User: I have a nanobody designed against the bacterial ribonuclease VapC. How does it sit on its target?

Target sequence: MRFIDTNVLLYAISRDRHEREKGRRANEILADRDLAVSVQVLQEFYVQATRSSRPDPISHEQAVGLVESFMRFPVAPITAELMLAAFATGRRFRVSYWDAAILEAARSLGCDVVLSEDLSTDENYAGVRVVNPFAAKE

Starting design: QWQLVESGGGLVQAGGSLRLSCTASGFDDSISYMGWYRQTAGNEREWVAFIYLLAPTAYADSVKGRFTISRDNAKNTVYLQMNSLKPEDTAVYYCAADDYDDIDVIHWGQGTPVTVSS

Predicted complex (target, then binder):
């Protein structure tokens, strides 16, 4: 099971022609059923997708509908236990709290891979590996 | 020279089903998403559903569980399967598509009327 970071969701709904290839790749990823997200990822998606400063903002109703569609995947809740684990992970690996919370959400659901453009690629965070699905590799 | 052609509208009794189709022509790979809107007399068009290339779909609250959007990319066609129809679903249904080349431009079909009798 692979954990999906917020930027993958945002690329999947991008209407920017310069993001078309990443949008196609994100859509291919999201056609898989063996994926997971967290409440944090869904919250970040809603905020970013509806921002008036975004070139292609979507409406509140549309964003809520997409969030509900993404909830077909397992969703890691925000718990006190997760928060405490993220404090320790952030200190251990010297990553921001929010990045540590993503890593611990993935771990809590039994994911061994996080798909993210923004976290360091090819890093192993105590059994959770970060992969950039948009990296040029050919 | 974009064209969106809807079909499948008509008269149906409450509880019945219809399947709407919309075929896009005159574009290359520029469509980012396709969707359906509907309009009753004297009101603004309201969003019903949309679908991106493969996976992300979303529905308005009023149609969740009853309507299903799907897309055949080989035919550049979007479908709206409408089940358990209610008189409140009576409207003109419009296909919409958005263009990667200009995000301020929404392309609309001519509309297909749907009437749900009680």
């Amino acid at each position: 099971m692979r954990f999906i970071d917020t930027n993958v969701l945002l690329y999947a709904i991008s209407r920017d022609r310069h993001e078309r290839e990443k949008g196609r790749r994100a859509n291919e990823i999201l056609a898989d059923r063996d994926l997971a997200v967290s409440v944090q990822v869904l919250q970040e998606f809603y905020v970013q997708a509806t921002r008036s400063s975004r070139p292609d903002p979507i409406s509140h109703e549309q964003a809520v509908g997409l969030v509900e569609s993404f909830m077909r995947f397992p969703v890691a809740p925000i718990t006190a236990e997760l928060m405490l684990a993220a404090f320790a992970t952030g200190r251990r690996f010297r990553v921001s709290y929010w990045d540590a919370a993503i890593l611990e959400a993935a771990r809590s659901l039994g994911c061994d891979v996080v798909l993210s453009e923004d976290l360091s690629t090819d890093e192993n965070y105590a059994g959770v590996r970060v992969v950039n699905p948009f990296a040029a590799k050919e | 020279q974009w064209q969106l052609v809807e079909s499948g509208g008509g008269l149906v009794q409450a509880g019945g089903s219809l399947r709407l189709s919309c075929t896009a022509s005159g574009f290359d790979d520029s469509i980012s998403y396709m969707g359906w809107y509907r309009q009753t007399a004297g009101n603004e068009r309201e969003w019903v559903a949309f679908i991106y290339l493969l996976a992300p779909t979303a529905y308005a609250d009023s149609v969740k569980g009853r309507f299903t959007i799907s897309r055949d990319n080989a035919k550049n066609t979007v479908y709206l399967q409408m089940n358990s129809l209610k008189p409140e679903d009576t409207a003109v249904y419009y296909c919409a598509a958005d263009d990667y080349d200009d995000i301020d431009v929404i392309h609309w079909g001519q509309g297909t009327p749907v009437t749900v009798s009680s």

Reply: Every structure and binding effect here is computed, not measured. Numbering runs sequentially along each chain, without an antibody scheme.

The binder's CDR2 lies across target helices, touching Ile13, Asn27, Leu66 and their neighbours. Its CDR1 and CDR3 meet an arginine-rich stretch of the target that includes Arg15, Arg20 and Arg24. In the framework, Trp47 rests against target Glu61 and Gln62, and Lys64 pairs with target Glu68. This design is the first parent sequence, the best so far, against which a round of binder substitutions is judged.

User: What does Tyr52→Gly do?

Reply: Predicted binding becomes far weaker. The CDR2 tyrosine rests on target Ile13, while the glycine variant cannot be placed reliably. Removing the ring probably empties a hydrophobic contact and loosens the loop.

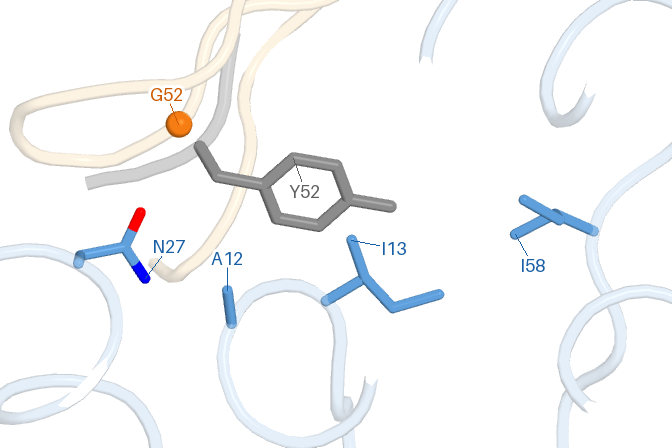
Tyr52→Gly, with the old side chain gray, the new residue orange, and target Ala12, Ile13, Asn27 and Ile58 blue. Here and below, any dashes link polar atoms that lie close in one sampled model; a bond that most other predictions lack is treated as absent in the text.

User: And Leu53→His, next door?

Reply: It weakens predicted binding. Leucine lies against target Arg24 and Asn27, with a backbone hydrogen bond to the latter. The variant's pose is uncertain, but a rigid, polar ring may fit there less well.

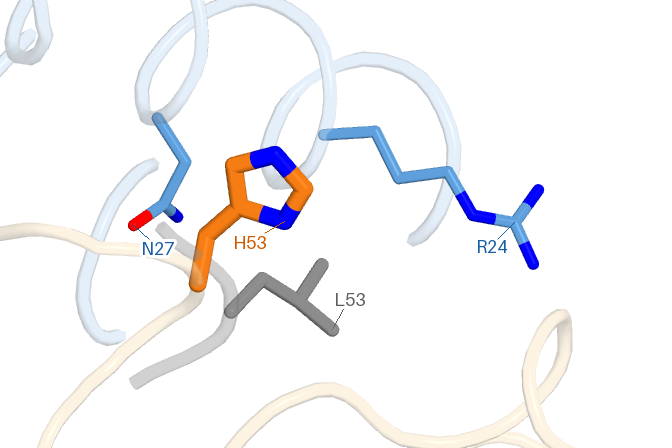
Leu53→His beside target Arg24 and Asn27.

User: What about Leu54→Asn together with Ala58→His?

Reply: The pair is predicted to bind much more weakly. In the parent's CDR2, Leu54 touches target Asn27 and Glu28, and Ala58 meets target Gly65 and Leu66. No dependable pose emerges afterwards. Lost nonpolar surface or added bulk could be responsible, and this round cannot separate them.

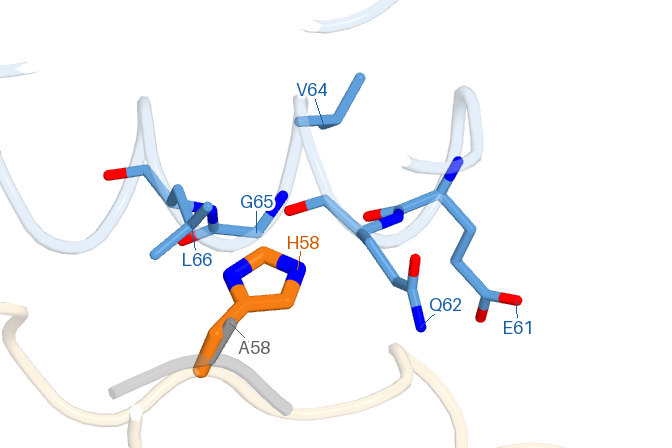
Ala58→His, overlaid on the parent's pose, near target Gln62, Gly65 and Leu66.

User: How does Asp29→Ile fare?

Reply: Predicted binding is weaker, so the starting design remains the parent. This CDR1 aspartate forms salt bridges with target Arg20 and Arg24. The variant has no clear placement, and a greasy side chain plausibly suits those charged neighbours poorly.

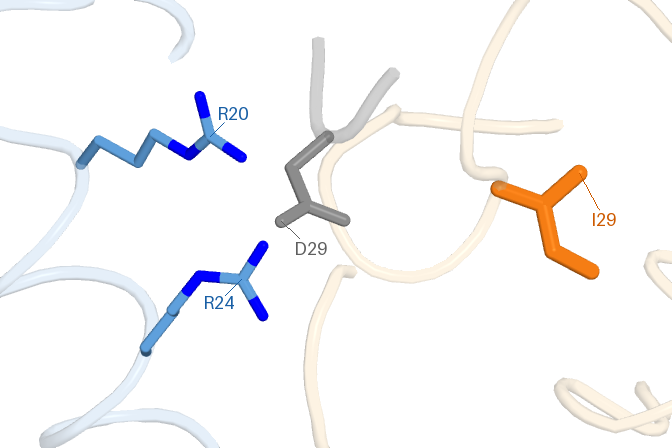
Asp29→Ile, overlaid on the parent's pose, near target Arg20 and Arg24.

User: What happens with Tyr52→Phe?

Reply: Predicted binding is stronger, and Phe52 enters the parent sequence. The ring keeps its contact with target Ile13 and also reaches Arg15, although binder Ile103 loses its backbone hydrogen bond to that arginine. The site seems to prefer an aromatic ring without a hydroxyl, which can be costly to bury.

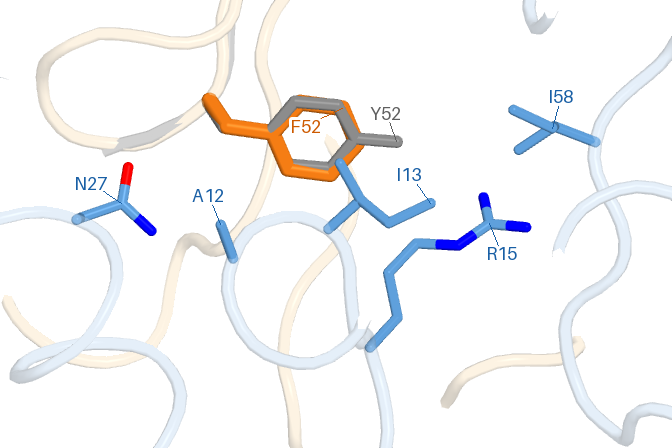
Tyr52→Phe among target Ala12, Ile13, Arg15 and Asn27.

User: And Pro56→Ser?

Reply: This gives weaker predicted binding. The CDR2 proline nestles against target Ala12 and Ile13, whereas serine hydrogen-bonds to target Asn27. Binder Leu54 loses its backbone bond to Asn27, and binder Ala55 shifts from target Leu30 to Ala31. Proline may supply both nonpolar contact and loop shape.

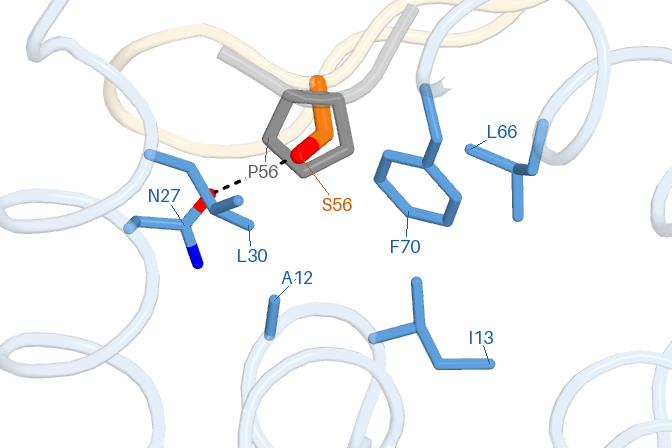
Pro56→Ser near target Ala12, Ile13, Asn27 and Leu30.

User: What does Leu54→Ile change?

Reply: It strengthens predicted binding and is carried forward. Both residues touch target Asn27 and Glu28 and make a backbone hydrogen bond to Asn27, so the contacts do not explain the gain.

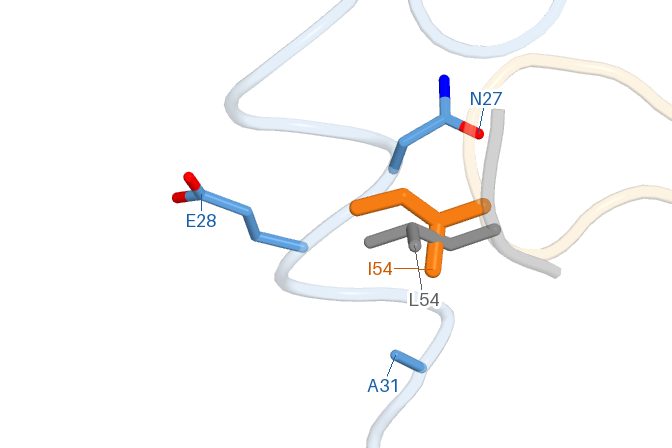
Leu54→Ile beside target Asn27, Glu28 and Ala31.

User: How about Ile103→Tyr in CDR3?

Reply: Predicted binding is about the same, and Ile103 stays. Isoleucine lies against target Arg15, Asp16, Pro55 and Asp56, while tyrosine only grazes Arg15 and Arg17. That packing may therefore contribute little.

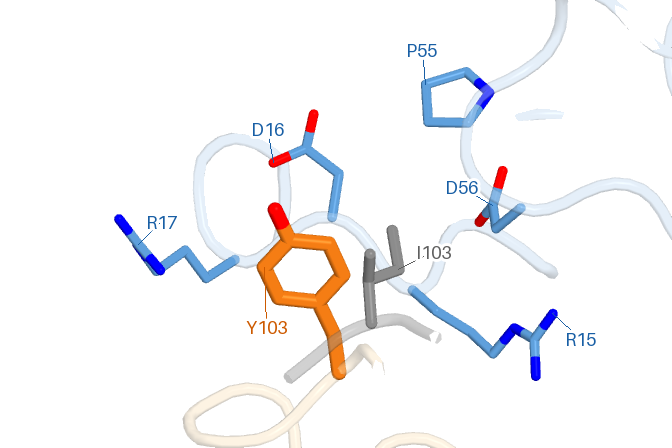
Ile103→Tyr with target Arg15, Asp16, Arg17, Pro55 and Asp56.

User: And Phe50→Tyr?

Reply: Much weaker binding is predicted. This CDR2 ring sits against target Gln62 and Leu66, and with tyrosine the complex cannot be modelled with confidence. The added hydroxyl may lack room or a hydrogen-bond partner.

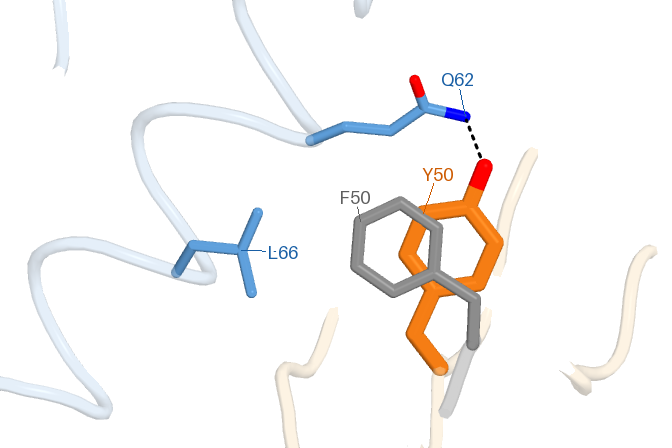
Phe50→Tyr beside target Gln62 and Leu66.

User: What comes of Tyr33→Leu?

Reply: Predicted binding grows stronger, so Leu33 joins the parent sequence. Either CDR1 side chain leans on target Arg15. The smaller leucine may fit its hydrocarbon stem better, though the contacts alone show no reason.

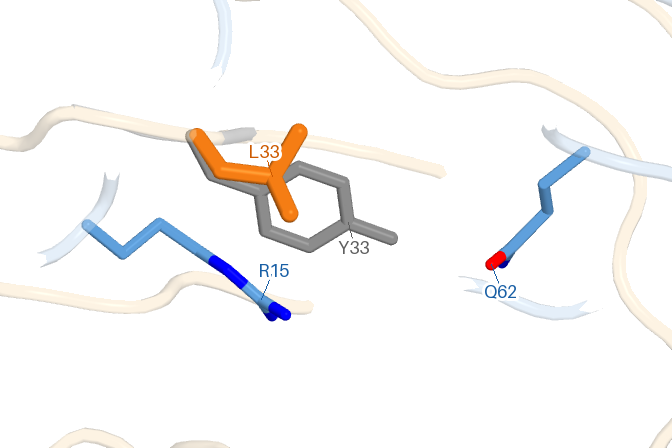
Tyr33→Leu near target Arg15 and Gln62.

User: What about Pro56→Asn?

Reply: It leaves predicted binding far weaker. Asparagine trades proline's contact with target Ile13 for one with Leu30 and hydrogen bonds to Asn27 and Arg72. Meanwhile, binder Leu33 parts from target Arg15, and binder Leu53 loses its contact with target Arg24 and its backbone bond to Asn27. As with serine, new polar bonds apparently cannot repay a disturbed loop.

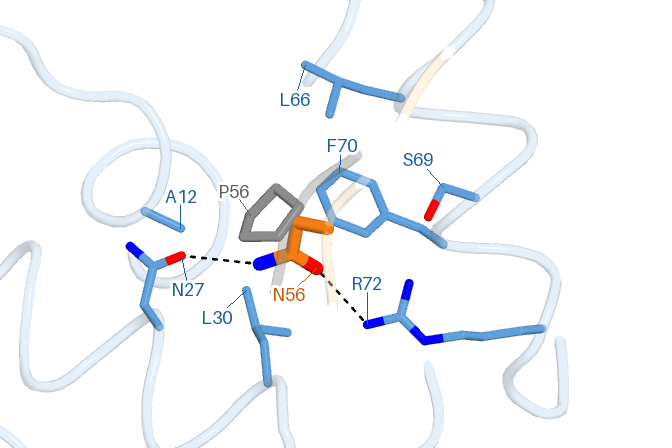
Pro56→Asn near target Ala12, Asn27, Leu30 and Arg72.

User: How does Asp29→Ile behave in the current parent?

Reply: Here predicted binding is much weaker. Asp29 now only brushes target Arg20, yet the variant again lacks a trustworthy pose. So light a contact hardly explains the drop, which suggests that isoleucine itself is unwelcome.

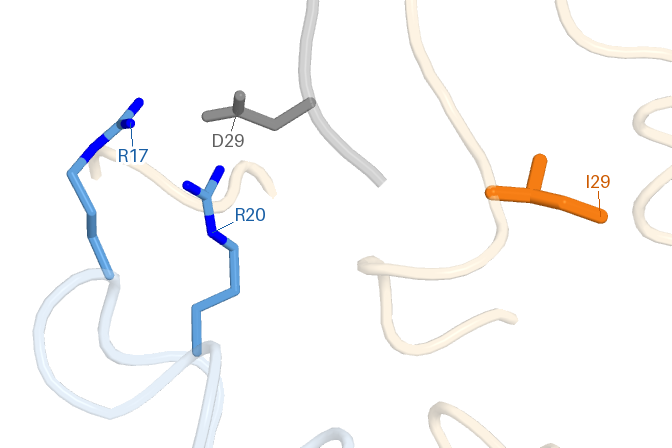
Asp29→Ile, overlaid on the parent's pose, near target Arg17 and Arg20.

User: And Ser30→Asp with Asp98→Ser?

Reply: Together they strengthen predicted binding, and both are kept. In CDR1, Ser30 has no lasting target contact, whereas Asp30 forms a salt bridge with target Arg24. In CDR3, Ser98 hydrogen-bonds to target Arg15, replacing aspartate's packing and salt bridge. Binder Pro56 also gains contact with target Ala12, and binder Ile103 regains its backbone bond to Arg15. The charge may be better placed, but neither substitution can be credited alone.

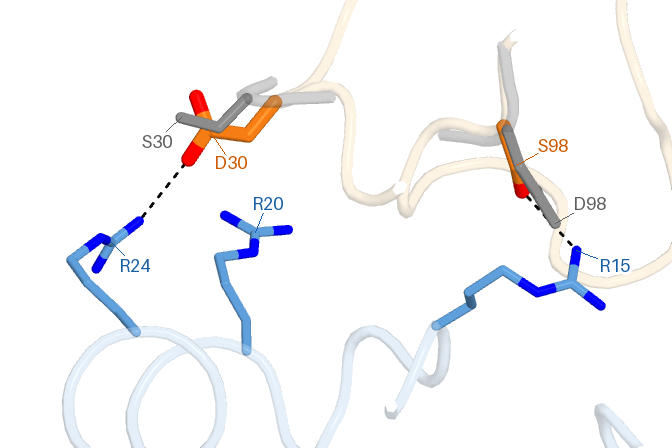
Ser30→Asp and Asp98→Ser with target Arg15, Arg20 and Arg24.

User: What do Ser32→Val and Thr57→Tyr do together?

Reply: Predicted binding is stronger, and the parent sequence takes both. Valine in CDR1 touches target Arg15, as serine does. In CDR2, threonine merely skims target Gly65, Leu66 and Ser69, while tyrosine settles against Ser69 with a backbone hydrogen bond. Either added surface could help, since neither is tested alone.

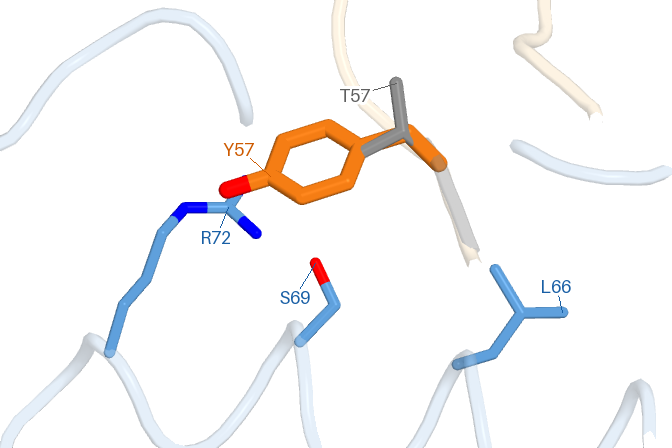
Thr57→Tyr beside target Leu66, Ser69 and Arg72.

User: How about Tyr59→Ala?

Reply: Predicted binding hardly moves, and Tyr59 is retained. This CDR2 tyrosine only just reaches target Gly65, and alanine makes no persistent contact. Binder Tyr57 also stops resting against target Ser69, so that packing seems dispensable.

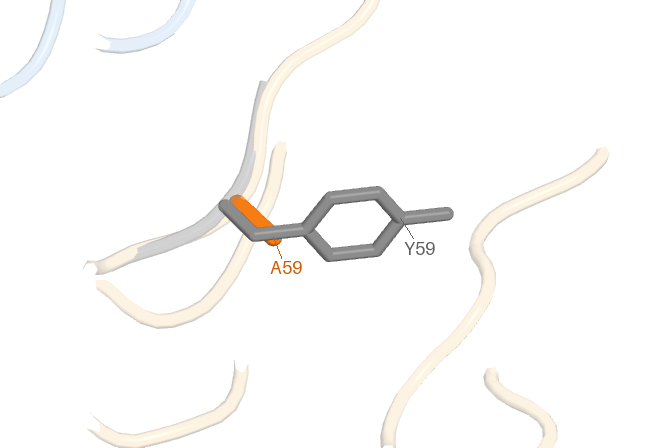
Tyr59→Ala, with no target residue close enough to draw.

User: And Ala58→Ile?

Reply: The result is far weaker predicted binding. Alanine fits against target Gly65 and Leu66, while isoleucine meets Gln62 and Gly65. Binder Leu33, Trp47 and Phe50 lose contact with target Arg15, Gln62 and Leu66, respectively. Extra bulk probably wedges the surfaces apart, which would also fit the round with histidine here.

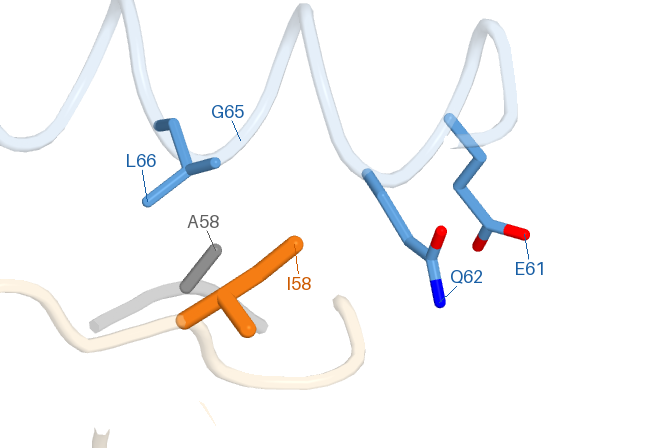
Ala58→Ile near target Glu61, Gln62, Gly65 and Leu66.

User: What about Val32→Thr with Phe52→Ser?

Reply: This pair makes predicted binding much weaker. Threonine keeps valine's contact with target Arg15. Serine gives up the ring's contact with target Ile13 and hydrogen-bonds to Asn27 and the Ala12 backbone. Binder Ser98 gains packing against target Arg15, and binder Ile103 loses it against target Asp16. Given the glycine result, the missing ring is the likelier cause, though it is not isolated here.

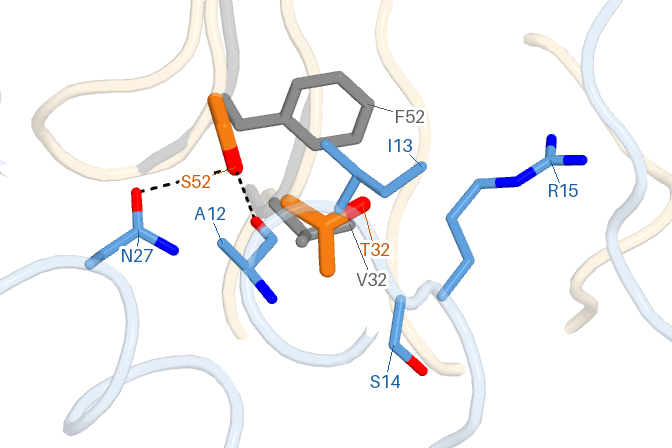
Val32→Thr and Phe52→Ser with target Ala12, Ile13, Arg15 and Asn27.

User: And Asp29→Ser?

Reply: Predicted binding is essentially unchanged, and Asp29 stays. Its salt bridge with target Arg20 disappears, and serine finds no regular partner. The bridge thus seems optional, at least with binder Asp30 present, and a small polar residue is tolerated where isoleucine is not.

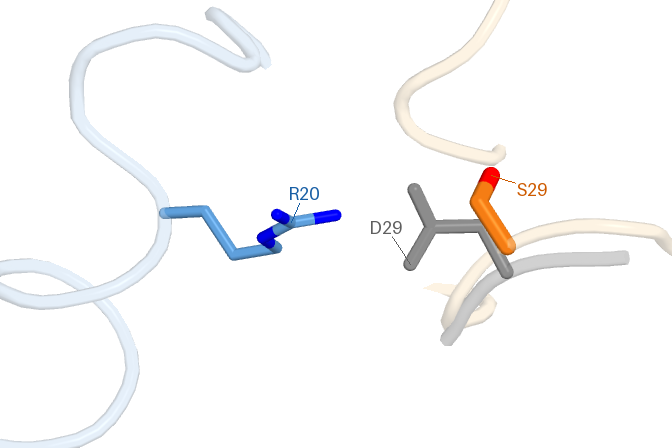
Asp29→Ser beside target Arg20.

User: Which design comes out best?

Reply: The one carrying Ser30→Asp, Ser32→Val, Tyr33→Leu, Tyr52→Phe, Leu54→Ile, Thr57→Tyr and Asp98→Ser. Its predicted binding is far stronger than the starting design's, and its interface is modelled with confidence.

Final design: QWQLVESGGGLVQAGGSLRLSCTASGFDDDIVLMGWYRQTAGNEREWVAFIFLIAPYAYADSVKGRFTISRDNAKNTVYLQMNSLKPEDTAVYYCAASDYDDIDVIHWGQGTPVTVSS

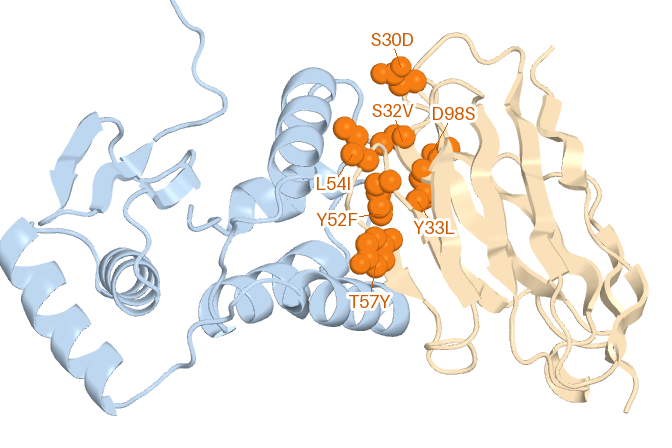
The whole final complex, with the target pale blue, the binder pale orange, and side chains that differ from the start as orange spheres.

User: What does this target want from a binder?

Reply: The predictions favor a snug, largely nonpolar CDR2. That means phenylalanine at binder positions 50 and 52, against target Leu66 and Ile13, with proline at 56 and a small alanine at 58. Binder Leu53, Ile54 and Ala55 hold target Asn27 through backbone hydrogen bonds.

Around target Arg15, they favor leucine at binder position 33, with Val32 and Ser98 alongside. Acidic binder residues at 29 and 30 complement target Arg20 and Arg24, though serine also serves at 29. Support for binder Asp30, Val32, Tyr57 and Ser98 comes only from paired substitutions, while positions 59 and 103 appear tolerant.

In the binder, the predictions disfavor losing the ring at 52, adding a ring hydroxyl at 50 or 52, histidine at 53, polar replacements for Pro56, bulk at 58 and isoleucine at 29.